The target was the liver-like fatty acid-binding protein of Asteroidea.

Target sequence: MAQFNGKYKLDPDNSQNLEEFMKALGVSEEMRKIGSSVVPEVTIETADGKHFKMTTVTTYTTVVVEFNLGEEQEITTADGRKTKNVYTLDGTTLKHVETPADGNGPTATYNRTLNAAGDIEMVMTTGSVVAKRLYKKL

Starting minibinder: MAIKITFSLNDNDDDDDDFSKFLRKIIKKLKENDDDDDEEFKKDRKEMSKIFRFIYGGGYSLKLP

The two are predicted to dock like this:
């Protein structure tokens, strides 16, 4: 399914609960200012609707993530935590579930839903805290 | 196929800002090899990991290309 294919840019004027979400992650005040100021551009590519490549570019870094739907994979994060990650497609929602491998801490989700305008509505959760961001299709 | 994550720093004219300096410090320490006794490096990686989960939507390994 190629419904997500395209390039998207964060709309900084259309977000909810970002500060509380960053606090729930334990992000320092200095870094929360950075988090609220970056405007990522995301490119999503799939040729077969099963293997996806997501490229996220900011003024600071480029991050490329490749995954296959339905495959759970363990990642060692930058700070040495191990997490289990799976991406699935549920209708128009690309779901990403990130679970601590050792069971210590809350599950996080990063779900991306295409809306009628073709934009991506991103809903992020950590435990009970929910944030929303909008990525406008370019 | 495994989840693959590639991370790279971007050059920009704004190299003097505090976050760019912070990221370059972390990357420099990664190239010099991790040291379990470097508490500042551990703290910096933890801080980076938290903000990256927000910015990029998930935890990332720091594997240099």
């Amino acid at each position: 399914m190629a419904q997500f294919n395209g390039k998207y840019k964060l709309d900084p004027d259309n977000s909810q609960n970002l500060e509380e979400f960053m606090k729930a992650l334990g992000v320092s005040e200095e870094m929360r200012k950075i988090g609220s100021s970056v405007v990522p551009e995301v490119t999503i590519e799939t040729a077969d609707g099963k293997h996806f490549k997501m490229t996220t570019v900011t003024t600071y870094t480029t991050v490329v993530v490749e995954f296959n739907l339905g495959e759970e994979q363990e990642i060692t994060t930058a700070d040495g935590r191990k997490t289990k990650n799976v991406y699935t497609l549920d209708g128009t929602t690309l779901k990403h579930v990130e679970t601590p491998a050792d069971g210590n801490g809350p599950t996080a989700t990063y779900n991306r839903t295409l809306n009628a305008a073709g934009d991506i509505e991103m809903v992020m959760t950590t435990g009970s805290v929910v944030a929303k961001r909008l990525y406008k299709k370019l | 196929m495994a989840i693959k994550i590639t991370f790279s720093l971007n050059d920009n004219d704004d190299d003097d800002d505090d976050f760019s300096k912070f990221l370059r410090k972390i990357i420099k320490k990664l190239k010099e090899n991790d040291d379990d006794d470097d508490e500042e490096f551990k703290k910096d990686r933890k801080e980076m990991s938290k903000i990256f989960r927000f910015i990029y939507g998930g935890g990332y390994s720091l594997k240099l290309p």

All structures and binding outcomes were computed, not measured.

The first step changed the binder's phenylalanine 7 to lysine, asparagine 12 to serine and tyrosine 56 to arginine. Phe7 had touched target Thr61, and Tyr56 had hydrogen-bonded to target Thr58 and Thr61. Predicted affinity was essentially unchanged, so the starting design remained the parent sequence, which only an improvement could replace. Arg56 bonded to target Tyr87, perhaps offsetting the lost contacts.

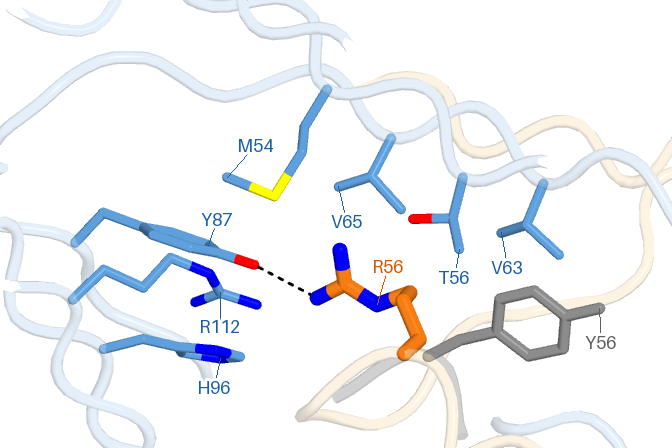
Tyrosine 56 (gray) to arginine (orange), with target Val65, Tyr87 and Arg112 (blue). Only one of the repeated predictions is pictured each time, with dashes for its possible hydrogen bonds; some don't hold up in repeat predictions, and the text doesn't count them.

Next came phenylalanine 7 to glutamine, asparagine 10 to serine and tyrosine 56 to threonine. All three had contacted target Thr61, with Asn10 also bonding to Thr58, Tyr60 and Thr62. The predicted effect was negative. The complex could not be modelled reliably, leaving the cause open.

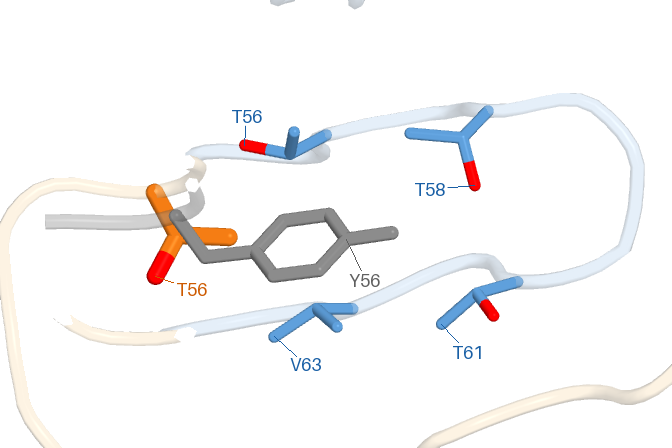
Tyrosine 56 to threonine, with target Thr56, Thr58, Thr61 and Val63.

The third step changed methionine 1 to glutamine, alanine 2 to serine and tyrosine 60 to isoleucine. The first two had only grazed the target, while the binder's Tyr60, in a loop, lay against target Val65. Predicted affinity was much higher, and this became the parent sequence. Ser2 hydrogen-bonded to target Asn68 and Gln73, and Ile60 met target Val63. A better-secured N-terminus and a compact aliphatic contact may both have helped.

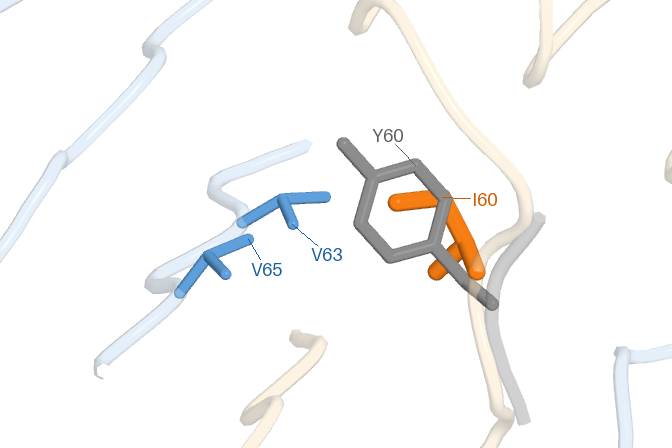
Binder tyrosine 60 to isoleucine, with target Val63 and Val65.

Phenylalanine 7 to glutamine was then combined with lysine 46 to histidine and isoleucine 51 to tryptophan. Phe7 had covered target Thr61 and Val63; Ile51, on the second helix, had touched target Val27, Met31 and Gly35. The predicted effect was strongly negative. Trp51 reached more residues and His46 bonded to target Asp79, but Gln7 lost its hold, suggesting that added bulk could not replace nonpolar strand packing.

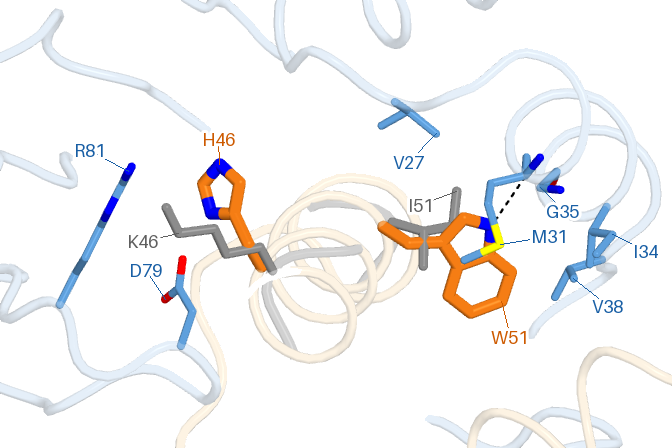
Isoleucine 51 to tryptophan and lysine 46 to histidine, with target Met31, Gly35 and Asp79.

The fifth step changed serine 8 to lysine, aspartate 18 to proline and phenylalanine 54 to valine. Ser8 had paired with target Thr62, Asp18 had no lasting contact, and Phe54 had sat among target Leu18, Phe21, Met22 and Met124. Predicted affinity was higher, and all three swaps were carried forward. Lys8 kept the pairing, and Val54 touched only target Phe21 and Met22. Valine may have eased crowding, or proline may have steadied the start of the first helix.

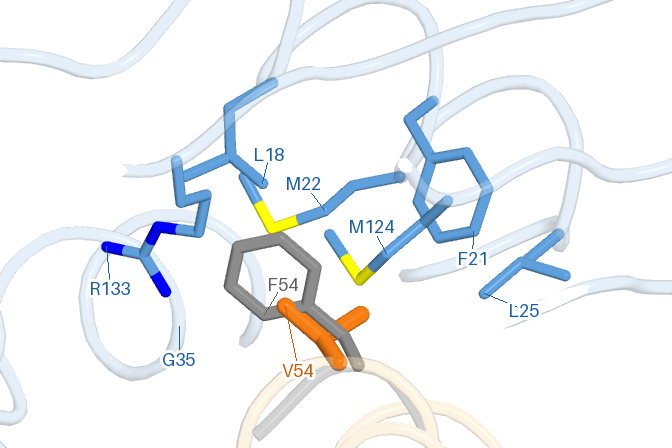
Phenylalanine 54 to valine, with target Leu18, Phe21, Met22 and Met124.

Phenylalanine 19 to leucine followed, with arginine 24 to lysine and proline 65 to glutamine. Only Phe19, on the first helix, had engaged the target, at Met31, Ile34 and Tyr60. The result was lower predicted affinity. Leu19 no longer reached Met31, so the broader ring probably covered this nonpolar patch better.

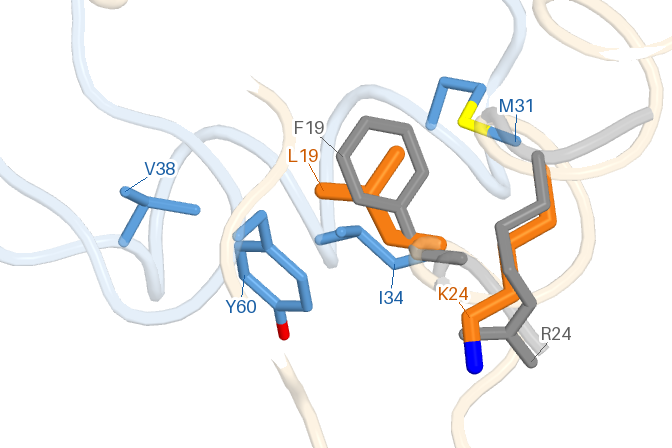
Phenylalanine 19 to leucine and arginine 24 to lysine, with target Met31, Ile34 and Tyr60.

The seventh step joined phenylalanine 19 to leucine with isoleucine 55 to leucine and tyrosine 56 to histidine. Ile55 had rested on target Val38, and Tyr56 on target Thr56 and Val63. The predicted effect was negative. Leu55 and His56 preserved their predecessors' contacts, while Leu19 again missed target Met31, a plausible contributor.

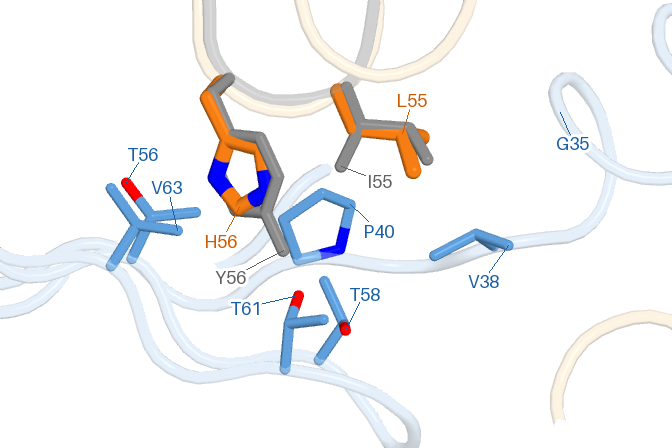
Tyrosine 56 to histidine and isoleucine 55 to leucine, with target Val38, Thr56 and Val63.

Tyrosine 56 to histidine was also tried with phenylalanine 22 to leucine and isoleucine 60 to leucine. Phe22 had touched target Met31, and the other two target Val63. Predicted affinity came out lower. Those contacts survived, but His56 lacked the hydrogen bond to target Thr61. Histidine had kept that bond in the preceding step, so the explanation was uncertain.

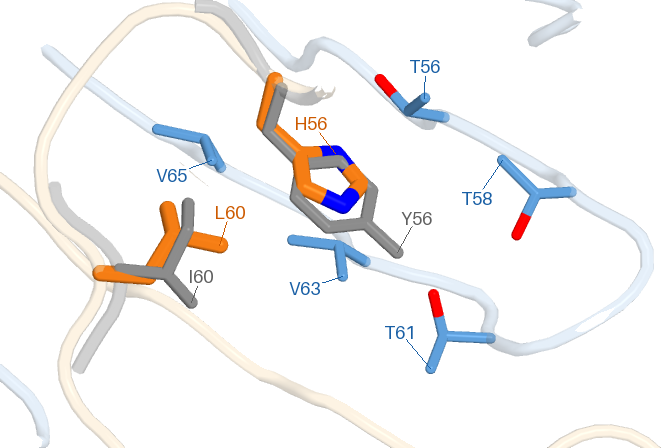
Tyrosine 56 to histidine and isoleucine 60 to leucine, with target Thr61, Val63 and Val65.

The ninth step changed isoleucine 51 to lysine, valine 54 to isoleucine and leucine 62 to phenylalanine. Their respective target partners had been Gly35, Phe21 with Met22, and Ala78. Predicted affinity was far lower. Ile54 and Phe62 retained those partners, while Lys51 bonded to the backbone of target Met31. Placing a charge against that largely nonpolar helix may have been costly.

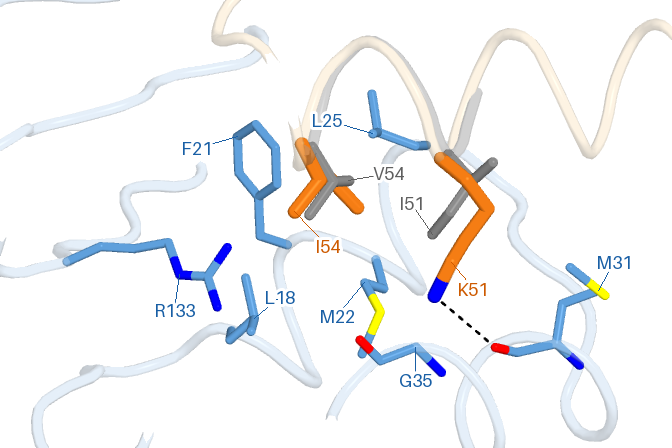
Valine 54 to isoleucine and isoleucine 51 to lysine, with target Phe21, Met22 and Met31.

Then came threonine 6 to tyrosine, asparagine 10 to valine and asparagine 12 to arginine. Thr6 had paired with target Val64, and Asn10 had bonded around the target's Thr58 to Thr62 turn, which Asn12 merely brushed. Their predicted effect was negative. Tyr6 and Arg12 added contacts, but Val10 kept only its backbone hydrogen bond, suggesting that the turn favored a polar side chain.

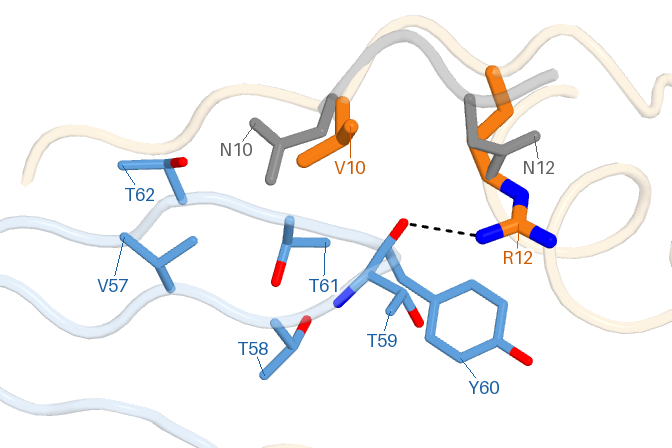
Asparagine 10 to valine and asparagine 12 to arginine, with target Thr58, Thr59 and Tyr60.

The eleventh step changed lysine 4 to glutamine, arginine 53 to valine and leucine 62 to serine. Lys4 had paired with target Glu66; Arg53, on the second helix, had formed a salt bridge with target Glu98 and a hydrogen bond with Tyr110. The predicted effect was strongly negative. Val53 made neither interaction, and the binder's Ser2 also lost contacts; either loss could have mattered.

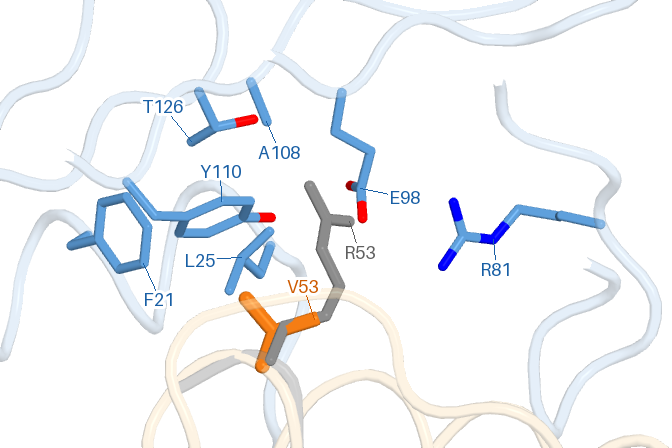
Arginine 53 to valine, with target Leu25, Glu98 and Tyr110.

Arginine 53 to glutamine came next, with leucine 23 to valine and lysine 50 to alanine. Leu23 had touched target Tyr60, and Lys50 had bonded to target Gly26. Predicted affinity was lower. Both contacts disappeared, and Gln53 bonded to target Arg81 and Tyr110, apparently not enough to replace them and the salt bridge.

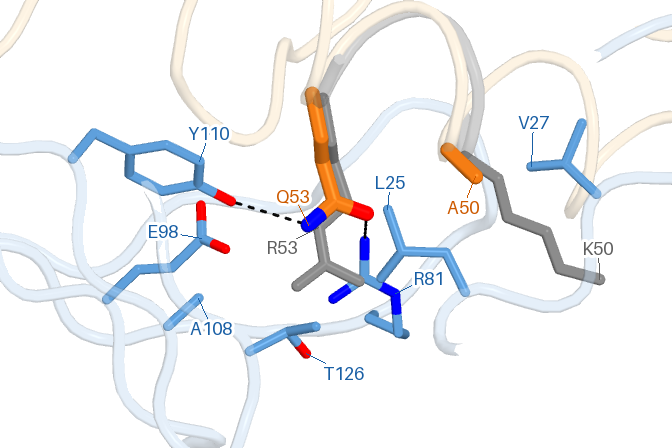
Arginine 53 to glutamine and lysine 50 to alanine, with target Arg81, Glu98 and Tyr110.

The thirteenth step changed phenylalanine 7 to leucine, serine 20 to glutamine and isoleucine 55 to arginine. Phe7 had spanned target Thr61 and Val63, while Ile55 met target Val38. Much lower predicted affinity followed. Leu7 lost Thr61, and Arg55 extended to target Thr58 without an acidic partner, probably a poor exchange for a compact hydrophobic residue.

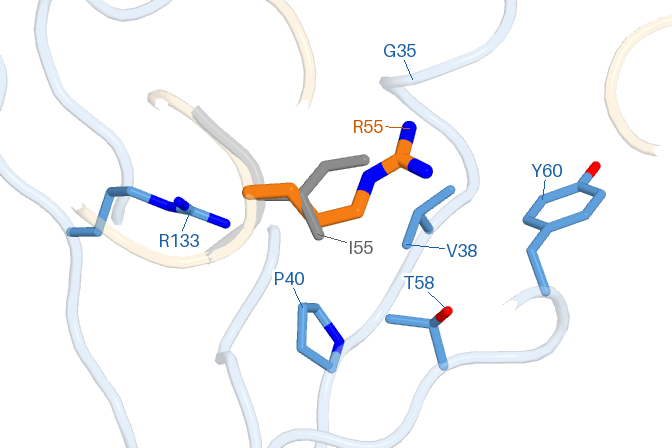
Isoleucine 55 to arginine, with target Val38, Thr58 and Arg133.

Isoleucine 55 to tryptophan, again opposite target Val38, was combined with leucine 9 to valine and leucine 23 to valine, both near target Tyr60. The predicted effect was large and negative. Trp55 spread over target Ile34, Gly35, Thr58 and Tyr60, while the binder's Arg45 let go of target Ala78 and Asp79. The large ring may have shifted the second helix.

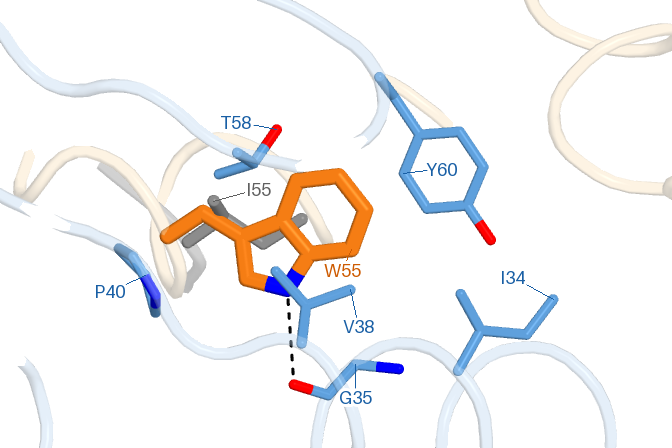
Isoleucine 55 to tryptophan, with target Ile34, Gly35, Val38 and Tyr60.

The fifteenth step changed isoleucine 5 to lysine, serine 20 to valine and glutamate 47 to leucine. Ile5, on the strand, had lain against target Val65 and Ile75, and Glu47 had bonded to target Ser28. Predicted affinity was far lower. Lys5 kept those nonpolar neighbors, likely an unfavorable setting for a charge. The Ser28 bond vanished, and the binder's Ser2 lost contacts.

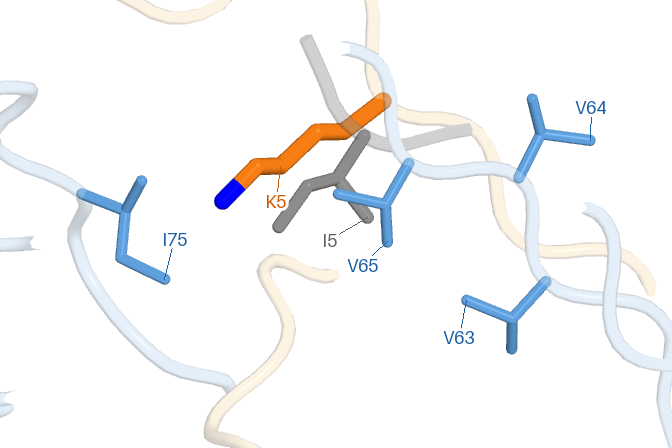
Isoleucine 5 to lysine, with target Val65 and Ile75.

Another step changed phenylalanine 22 to tyrosine, arginine 53 to alanine and valine 54 to leucine. Their target partners had included Met31, Glu98 and Phe21, respectively. The predicted effect was negative. Leu54 reached target Leu18 and Met124, but Ala53 gave up the salt bridge, which extra packing seemingly could not repay.

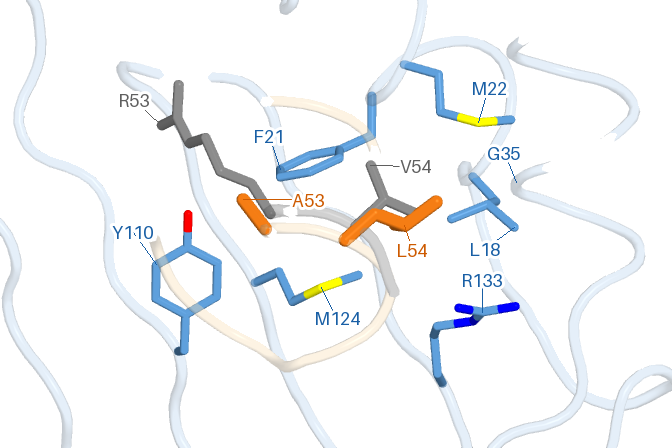
Valine 54 to leucine and arginine 53 to alanine, with target Leu18, Phe21 and Tyr110.

Leucine 9 to aspartate was tried with arginine 45 to lysine and isoleucine 51 to threonine. Leu9 had been peripheral, Arg45 had held target Ala78 and Asp79, and Ile51 had touched target Gly35. Predicted affinity was lower. Lys45 and Thr51 only skimmed the target, possibly loosening the second helix.

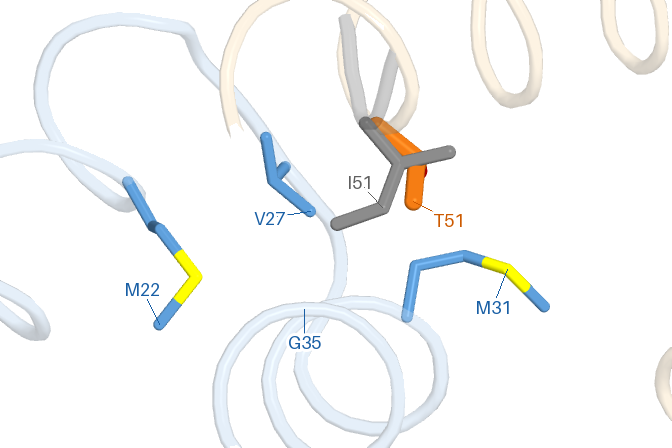
Isoleucine 51 to threonine, with target Val27, Met31 and Gly35.

The eighteenth step changed isoleucine 5 to glutamate, leucine 9 to alanine and glutamate 47 to aspartate. Ile5 had engaged target Val65 and Ile75, and Glu47 target Ser28. The predicted effect was strongly negative. Glu5 scarcely met its neighbors, the shorter Asp47 missed Ser28, and the binder's Ser2 lost contacts. Either charge seemed unwelcome at position 5, although both swaps there accompanied changes at 47.

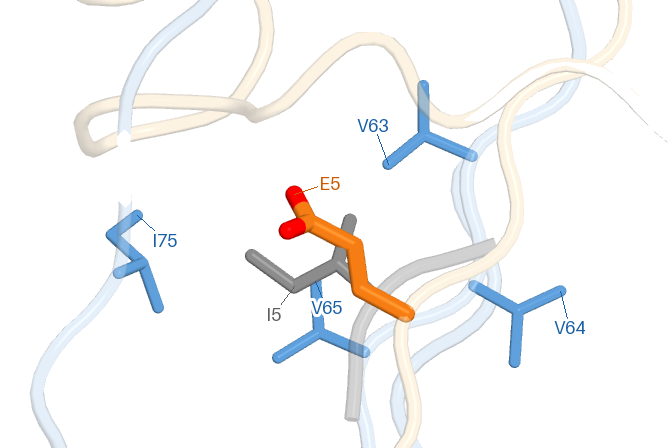
Isoleucine 5 to glutamate, with target Val64, Val65 and Ile75.

The best design combined the swaps of the third and fifth steps, and its predicted affinity was much higher than at the start.

Final sequence: QSIKITFKLNDNDDDDDPFSKFLRKIIKKLKENDDDDDEEFKKDRKEMSKIFRVIYGGGISLKLP

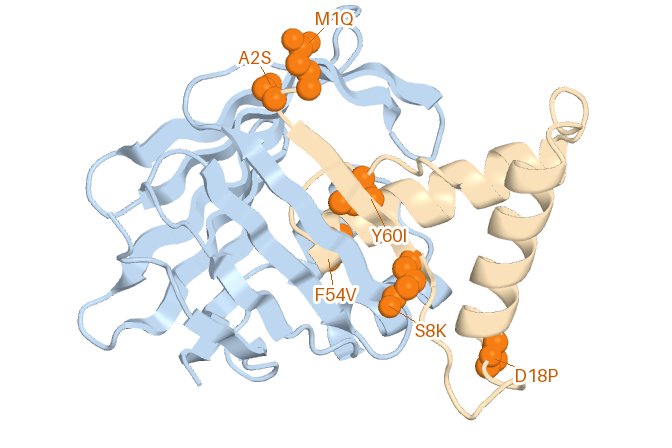
The final complex, with the target pale blue, the binder pale orange and changed side chains as orange spheres.

The predictions favored a binder strand paired with target Thr62, Val64 and Glu66, carrying hydrophobic Ile5 and Phe7 and flanked by hydrogen-bonding Ser2 and Asn10. On the binder's helices they favored aromatic Phe19 against target Met31, compact nonpolar residues at 51, 54 and 55, and long charged side chains at 45, 47, 50 and 53, notably Arg53 opposite target Glu98. Aliphatic Ile60 against target Val63 belonged to the largest gain.

They disfavored designs with charge at binder positions 5, 51 or 55, tryptophan at 51 or 55, or no salt bridge from 53. Because swaps came in groups, each preference remained an inference, but more contact alone did not mean higher predicted affinity.